The target is KIF-binding protein from Echinostoma caproni, possibly a single domain of it.

Target sequence: MNKESSKASLHYARKANQLAKRALTTFDEFLSTFVRTPGQQNSQKPRKFAEDEIRPVMLAHFYSARLHSRLITVNPNEYIRNITRSLAEYRIVVSIVENHVQYHPRSPVQNAEELKIARDMCNLLPVRLTRLARGEPIAAVNA

Starting minibinder sequence: MYEEKLRRAEELLMRIIDGIASEEDREEFKRIMREYGSDPRLAGKAREELLKKAYERFERELDE

Predicted structure:
């Protein structure tokens, strides 16, 4: 009973880790397509995105954050890693959009639903990590 | 055709997601996506559509 349950849980955890790796690779590959305009950006300056680039870049990070949040329940053995990864990606969403709006204050991206969600998650996820560090069970923290 | 290139880019993206894309497939995908950058009004929309499809594919896999 316990060994068979442990083997099934390990199988699902491996599949979830494979999916996370594939998703990160896919979104990273997609993001690399935005680094082809020489002379506008270099590695020594903050990245600025054109108005037609900002929403896809935001979404790549937003979707990565959401997938990692979904993986918390599928792969609870890696919950701290998945929460930390999700939080990092939501923080990138907020950071790149707020930087963009400084230079493009009329950009409609500032009203994006994804940005609103990312801001909420940036407030929520650190609290969840603190509660987990105090020993609260995952089910109580994710409720 | 622009629609033909989007359809090809989607096909290549699905190969990337499934882990069966060759190096040539990945380079073709990047070339098509950079080619979209020559039309800023269409480039963002096409990229957003492809990202949404990739996310939906991963989300379906989680649910299965």
């Amino acid at each position: 009973m316990n060994k068979e349950s442990s083997k099934a849980s390990l199988h699902y955890a491996r599949k979830a880790n494979q999916l996370a790796k594939r998703a990160l690779t896919t979104f990273d590959e997609f993001l690399s397509t935005f680094v082809r305009t020489p002379g506008q950006q270099n590695s020594q300056k903050p990245r600025k995105f054109a108005e037609d680039e900002i929403r896809p870049v935001m979404l790549a990070h937003f979707y990565s954050a959401r997938l990692h949040s979904r993986l918390i329940t599928v792969n609870p053995n890696e919950y701290i890693r998945n929460i930390t990864r999700s939080l990092a990606e939501y923080r990138i969403v907020v950071s790149i959009v707020e930087n963009h709006v400084q230079y493009h204050p009329r950009s409609p991206v500032q009203n994006a639903e994804e940005l609103k969600i990312a801001r909420d998650m940036c407030n929520l996820l650190p609290v969840r990590l603190t509660r987990l560090a105090r020993g609260e069970p995952i089910a109580a923290v994710n409720a | 055709m622009y629609e033909e290139k989007l359809r090809r880019a989607e096909e290549l993206l699905m190969r990337i997601i499934d882990g069966i894309a060759s190096e040539e497939d990945r380079e073709e995908f990047k070339r098509i996506m950079r080619e979209y950058g020559s039309d800023p009004r269409l480039a963002g929309k096409a990229r957003e559509e492809l990202l949404k499809k990739a996310y939906e594919r991963f989300e379906r896999e989680l649910d299965e």

All structures here are computed, and the effect of each substitution is judged from a model's assessment of the interface, not from experiment.

## Variant 1

R34Q/R47S alters the starting design, our first parent. Binder Arg34, in helix 2, grazes target Ser32 and Thr33, while Arg47, in helix 3, rests on target Phe30, Phe34 and Pro56. The result is a predicted loss. Ser47 keeps those neighbors and Gln34 has no steady partner. A shorter side chain may cover this hydrophobic patch less well.

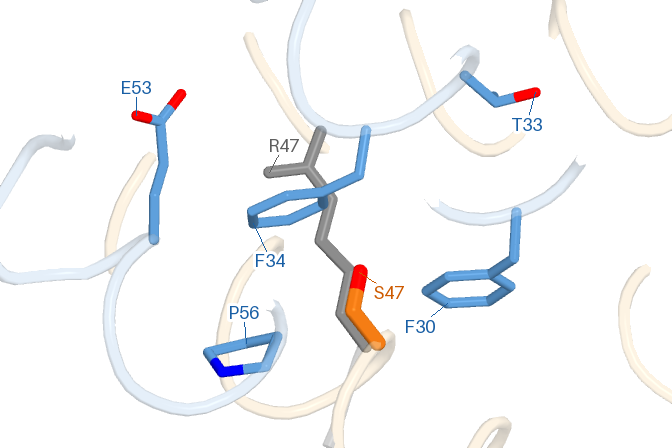
R47S beside target Phe30, Thr33, Phe34, Glu53 and Pro56, with the old side chain gray, the new one orange and target residues blue. Here and below, any dashes link polar atoms that lie close in one sampled model; the discussion ignores those that don't recur across predictions.

## Variant 2

P40Y/E48D changes a loop proline with no steady target contact and a helix 3 glutamate that packs on target Arg55 and Leu59, forming a salt bridge with the arginine. By the model, binding becomes less likely. Asp48 preserves these interactions and Tyr40 reaches target Asp52, so the contacts do not explain the loss.

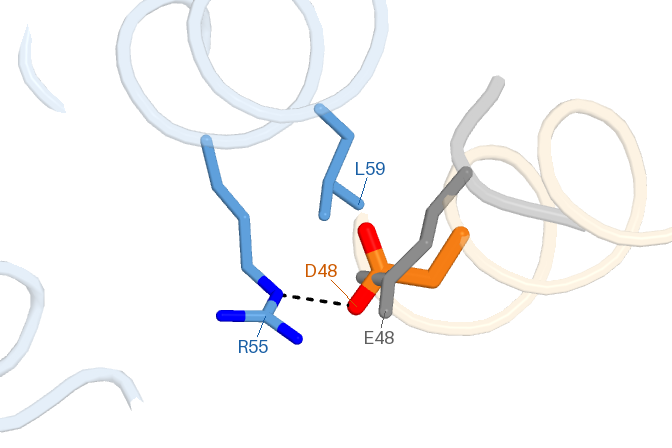
E48D with target Arg55 and Leu59.

## Variant 3

R26Q/R47Y replaces binder Arg26, which pairs with target Glu29 from helix 2, and Arg47 on the hydrophobic patch. The model predicts a loss. Tyr47 covers the same patch, but neutral Gln26 loses the salt bridge, a plausible cost. The starting design remains the parent.

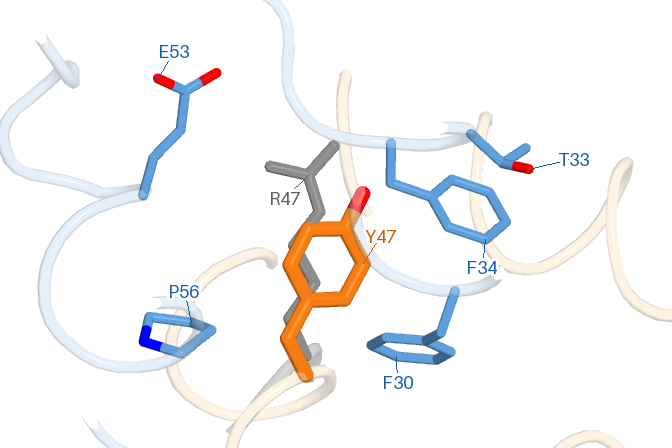
R47Y with target Phe30, Thr33, Phe34, Glu53 and Pro56.

## Variant 4

L51A/F58L shrinks two helix 3 residues. Leu51 touches target Phe27, Phe30, Pro56, Ala60 and Tyr63; Phe58 touches target Leu19, Arg22, Ala23, Thr26 and Leu67.

This brings a predicted gain, and the variant becomes the parent. Ala51 retains target Phe30 and Tyr63, and Leu58 retains target Ala23 and Leu67. Elsewhere, binder Asp18 pairs with target Arg22, and binder Arg47 hydrogen-bonds to the backbone of target Asp52. Less bulk may let the helix settle better, though neither substitution can be credited alone.

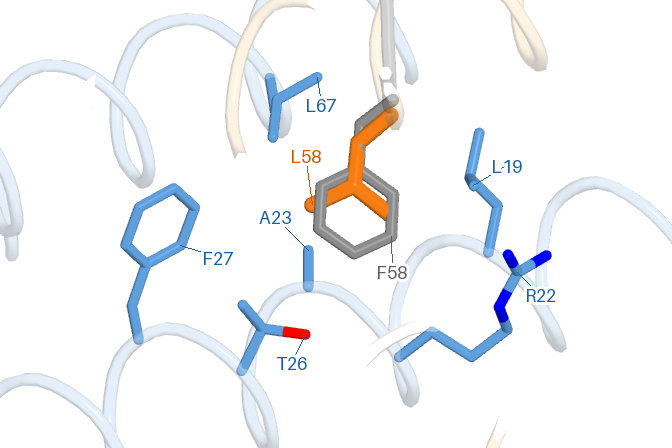
F58L with target Leu19, Arg22, Ala23, Thr26, Phe27 and Leu67.

## Variant 5

G37N/A54Q enlarges binder Gly37, which brushes target Asp52 from helix 2, and Ala54, which faces target Phe27 from helix 3. The variant is much less likely to bind, by the model, which cannot place it reliably. A long, polar glutamine may fit poorly against the aromatic ring.

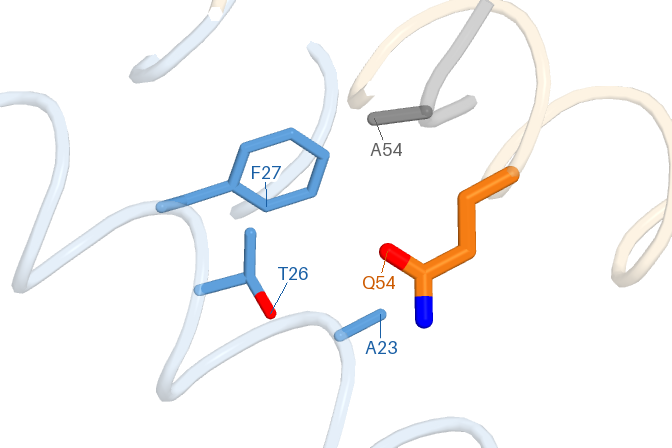
A54Q with target Ala23, Thr26 and Phe27.

## Variant 6

E59F/L62A acts near the end of helix 3, where Glu59 forms a salt bridge with target Arg70 and Leu62 nestles against target Leu19, Leu71 and Val74. A large predicted loss follows. Phe59 lies on target Leu67 and Arg70, while Ala62 only grazes Arg70. Giving up both a charge pair and hydrophobic packing probably outweighs what the ring adds.

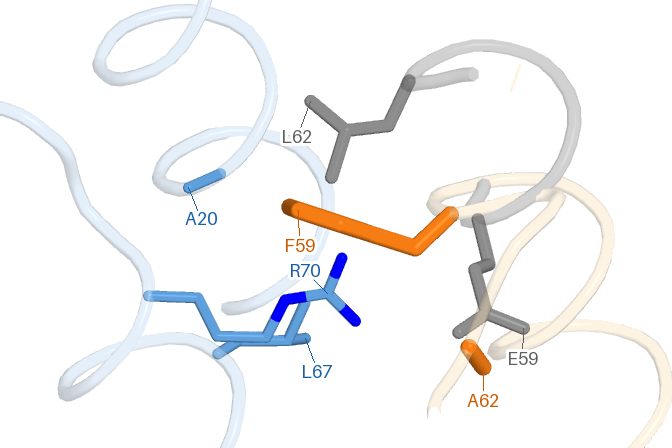
L62A and E59F with target Ala20, Leu67 and Arg70, the old binder overlaid on the new pose.

## Variant 7

F29Y/E48D adds a hydroxyl to binder Phe29, which contacts target Phe30 and Thr33, and shortens Glu48, the partner of target Arg55. The predicted loss is large, and no dependable pose emerges. Burying a hydroxyl could be costly, but E48D also featured in the loss of variant 2.

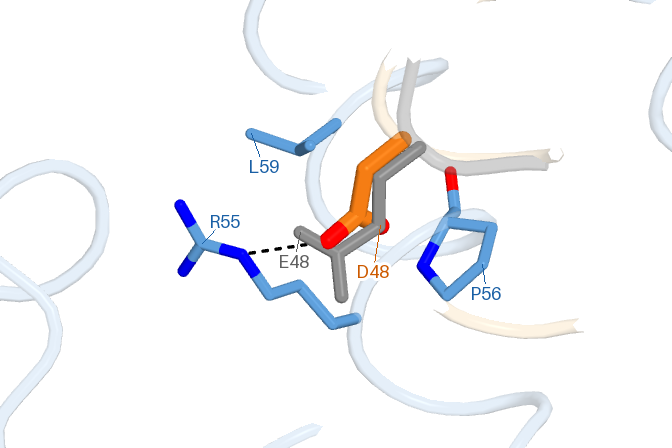
E48D with target Arg55, Pro56 and Leu59.

## Variant 8

L50A/E59A trims binder Leu50, in light contact with target Phe30, and Glu59, paired with target Arg70. The model rates binding far less likely and leaves the pose uncertain. As in variant 6, the acid at position 59 is gone, suggesting that its charge matters.

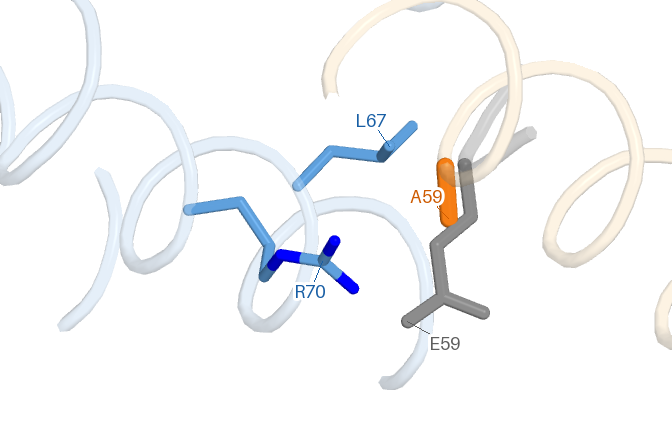
E59A with target Leu67 and Arg70.

## Variant 9

L58F/E64A restores phenylalanine where binder Leu58 meets target Ala23 and Leu67, and replaces the terminal Glu64, which skims target Lys15. The outcome is a predicted loss. Phe58 additionally touches target Leu19, Arg22, Thr26 and Phe27, and Ala64 makes a backbone hydrogen bond to target Lys15. However, binder Arg47 loses its hydrogen bond to target Asp52. The ring may disturb the seating of helix 3: more contact need not mean a better fit.

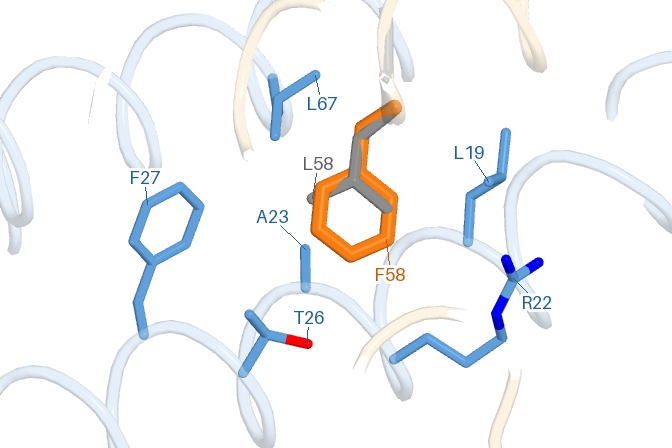
L58F with target Leu19, Arg22, Ala23, Thr26, Phe27 and Leu67.

## Variant 10

I17L/R47D changes Ile17 in helix 1, which touches target Thr26 and hydrogen-bonds through its backbone to target Arg22. It also reverses the charge of Arg47, which in this parent lies on target Phe34 and Pro56 and forms a salt bridge with target Asp52. Binding is much less likely, by the model, with no trustworthy pose. Repulsion between the new aspartate and target Asp52 is a reasonable explanation.

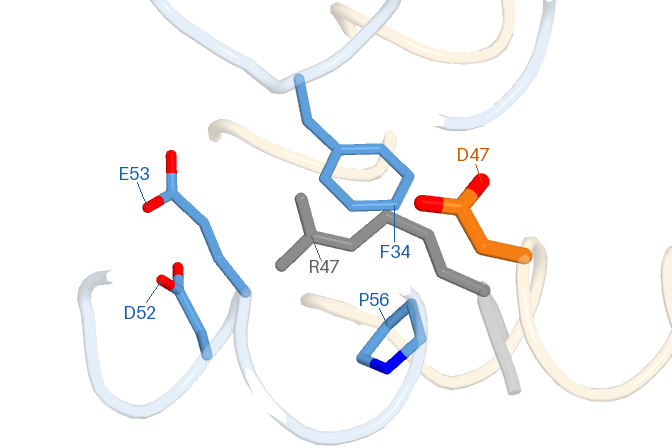
R47D with target Phe34, Asp52, Glu53 and Pro56.

## Variant 11

A43N/R47W alters two helix 3 residues near target Asp52: Ala43 just reaches it, and Arg47 bonds to it. The model returns a large loss. Asn43 contacts that aspartate, and Trp47 spreads over target Phe30, Thr33, Phe34 and Pro56. Broader packing apparently cannot replace arginine's salt bridge and hydrogen bond.

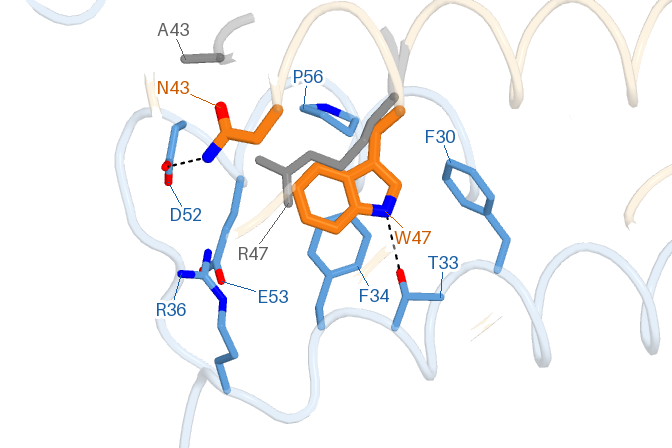
R47W and A43N with target Phe30, Thr33, Phe34, Arg36, Asp52, Glu53 and Pro56.

## Variant 12

A51G/E61I removes the binder methyl group facing target Phe30 and Tyr63, and replaces Glu61, which touches target Leu19 and pairs with target Arg22. Here the predicted loss is large and the placement unreliable. Glycine tends to loosen helices and isoleucine cannot form a salt bridge; either could be responsible.

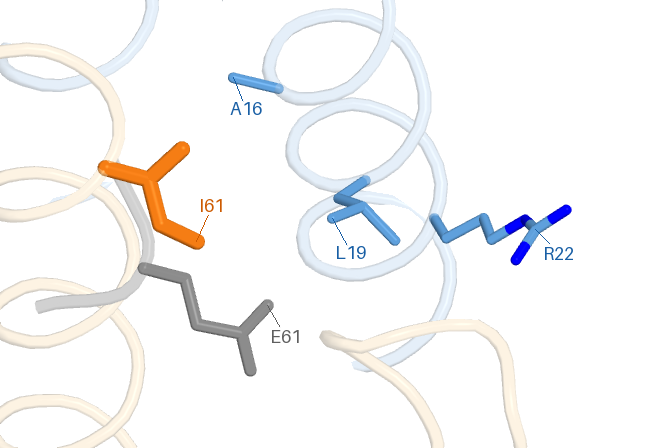
E61I with target Ala16, Leu19 and Arg22.

## Variant 13

R47F/E48V makes neighboring binder residues hydrophobic. Arg47 pairs with target Asp52, and Glu48 with target Arg55. By the model, the variant is far less likely to bind, and its pose is unresolved. These salt bridges may help fix this end of helix 3 in place.

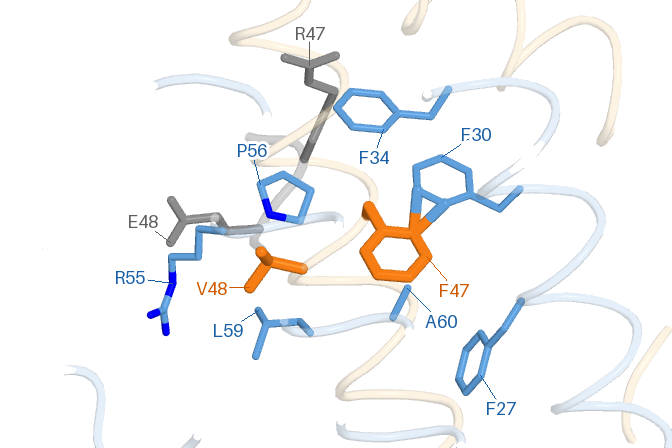
R47F and E48V with target Phe27, Phe30, Phe34, Arg55, Pro56, Leu59 and Ala60.

## Variant 14

Y55F/L58V takes the hydroxyl from binder Tyr55, which lies against target Tyr63, Arg66 and Leu67, and shortens Leu58 beside target Ala23 and Leu67. These modest changes give a large predicted loss. Phe55 keeps its neighbors, while Val58 trades target Ala23 for Leu19, and the salt bridge from binder Asp18 to target Arg22 disappears. Valine's short, branched side chain may suit both the site and the helix poorly.

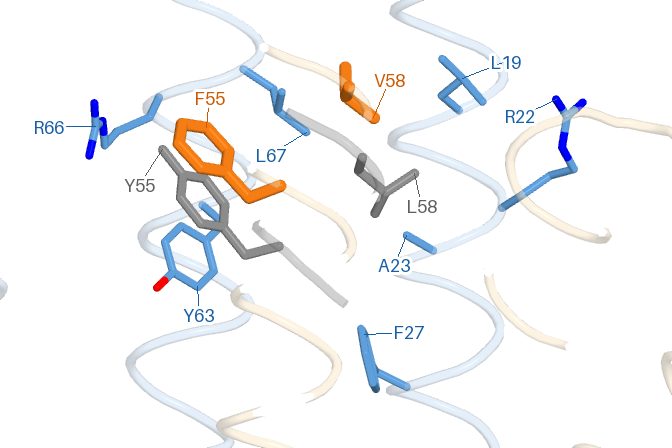
Y55F and L58V with target Leu19, Arg22, Ala23, Phe27, Tyr63, Arg66 and Leu67.

## Variant 15

R34S/L62Y changes binder Arg34, at the fringe near target Ser32, Thr33 and Val35, and Leu62, set against target Leu19, Leu71 and Val74. Predicted binding suffers a large loss. Ser34 has no lasting contact. Tyr62 instead meets target Ala16 and Arg70 and makes a backbone hydrogen bond with target Tyr12. Like alanine earlier, tyrosine abandons the hydrophobic cluster, which seems to favor leucine's size and shape.

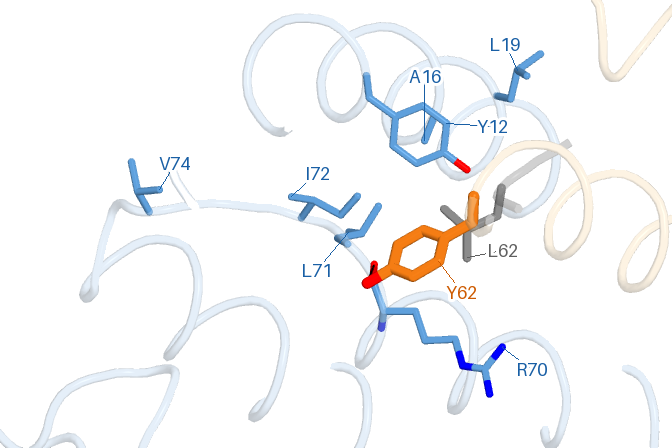
L62Y with target Tyr12, Ala16, Leu19, Arg70, Leu71, Ile72 and Val74.

## Variant 16

L13E/R47Y puts a charge at Leu13 in helix 1, which grazes target Thr26, and a ring in place of Arg47, the partner of target Asp52. The model finds binding much less likely and offers no convincing pose. Tyrosine cannot supply the salt bridge, and Glu13 may sit unfavorably near target Glu29.

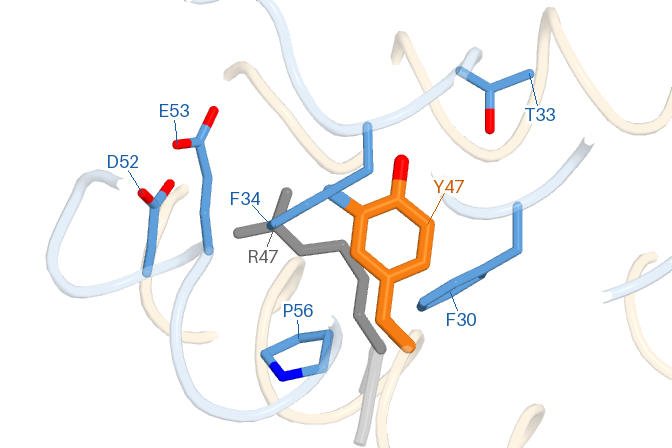
R47Y with target Phe30, Thr33, Phe34, Asp52, Glu53 and Pro56.

## Variant 17

I17A/Y55A shrinks binder Ile17, next to target Arg22 and Thr26, and Tyr55, which covers target Tyr63, Arg66 and Leu67.

The predicted gain is large, and this variant replaces variant 4 as the parent. Ala17 contacts target Thr25 and Thr26, and Ala55 keeps only target Tyr63. Binder Leu13 now packs on target Thr26 and Glu29, and binder Leu50 on target Phe30. Small, helix-favoring side chains plausibly let helices 1 and 3 fit more snugly, although their separate contributions are unknown.

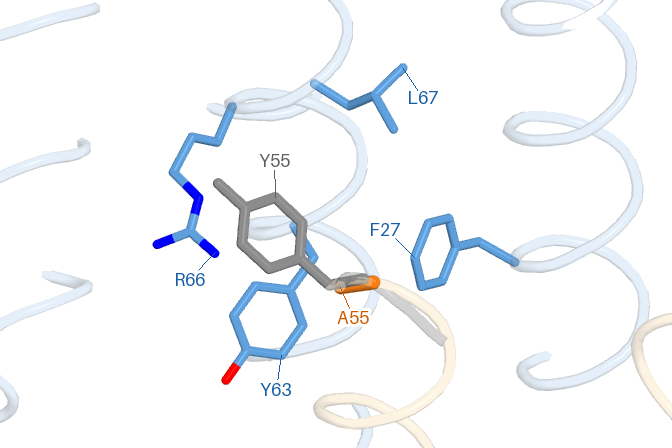
Y55A with target Phe27, Tyr63, Arg66 and Leu67.

## Variant 18

R47M/K52L neutralizes binder Arg47, still bonded to target Asp52, and binder Lys52, which leans on target Tyr63. A large loss is predicted, with no reliable placement. Methionine resembles arginine's hydrocarbon stem but lacks its charged tip, which may be the problem; the effect of Leu52 cannot be separated.

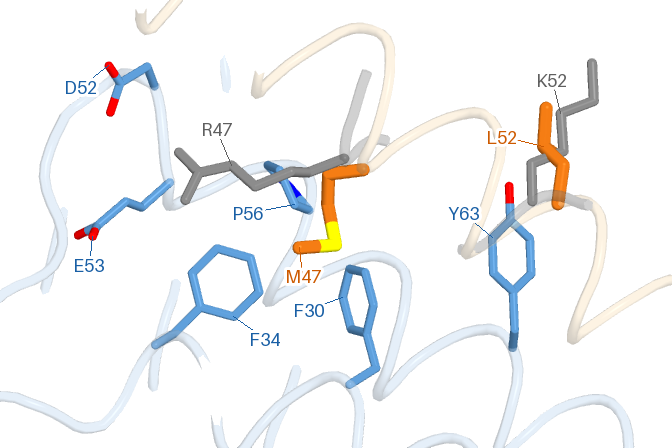
R47M and K52L with target Phe30, Phe34, Asp52, Glu53, Pro56 and Tyr63, the variant overlaid on the parent's pose.

## Variant 19

R47Y/A55F introduces rings at binder Arg47, beside target Phe34, Asp52 and Pro56, and at Ala55, beside target Tyr63. The variant is far less likely to bind, by the model, and its position is uncertain. Losing the salt bridge and restoring bulk at position 55 could both contribute.

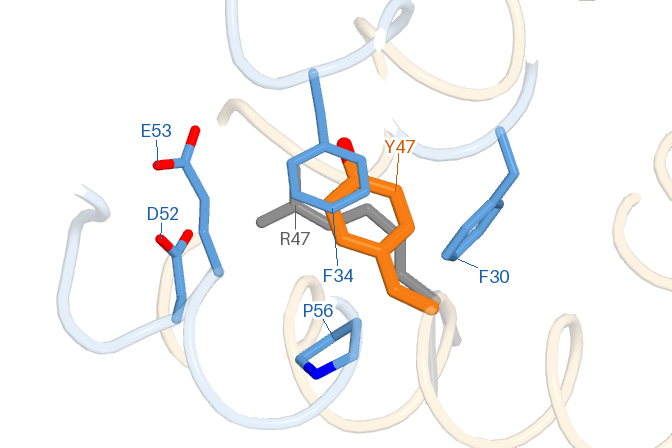
R47Y with target Phe30, Phe34, Asp52, Glu53 and Pro56.

## What this target favors

The best design is variant 17, carrying I17A/L51A/Y55A/F58L. By the model, it is much more likely to bind than the start, and its interface is confidently predicted.

Final sequence: MYEEKLRRAEELLMRIADGIASEEDREEFKRIMREYGSDPRLAGKAREELAKKAAERLERELDE

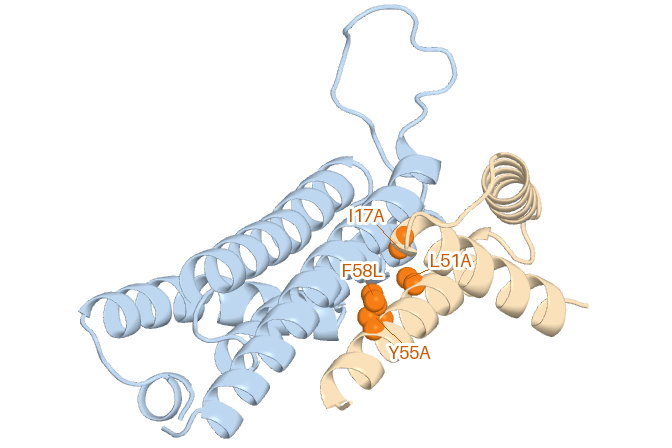
The final complex, with the target pale blue, the binder pale orange and side chains that differ from the start as orange spheres.

Helix 3 carries most of the interface. Since every variant combines two substitutions, preferences at single positions remain inferences. The predictions favor alanine at binder positions 51 and 55, facing target Phe30 and Tyr63, and at 17, facing target Thr25 and Thr26. They favor keeping Ala54 small too. Leucine suits position 58, near target Ala23 and Leu67, and position 62, against target Leu19, Leu71 and Val74; larger and smaller replacements both accompany predicted losses.

Around this core, the predictions favor complementary charges. Binder Arg47 packs on target Phe34 and Pro56 while pairing with target Asp52, and every variant replacing it fares worse. Binder Glu48 meets target Arg55, and Arg26 meets target Glu29. Binder Asp18 and Glu61 meet target Arg22, while Glu59 and Asp63 meet target Arg66 and Arg70, respectively, in the final design.

The changes to avoid, by the model, are trading these salt bridges for hydrophobic contact, placing glycine in the middle of helix 3, and crowding its binding face with aromatic rings.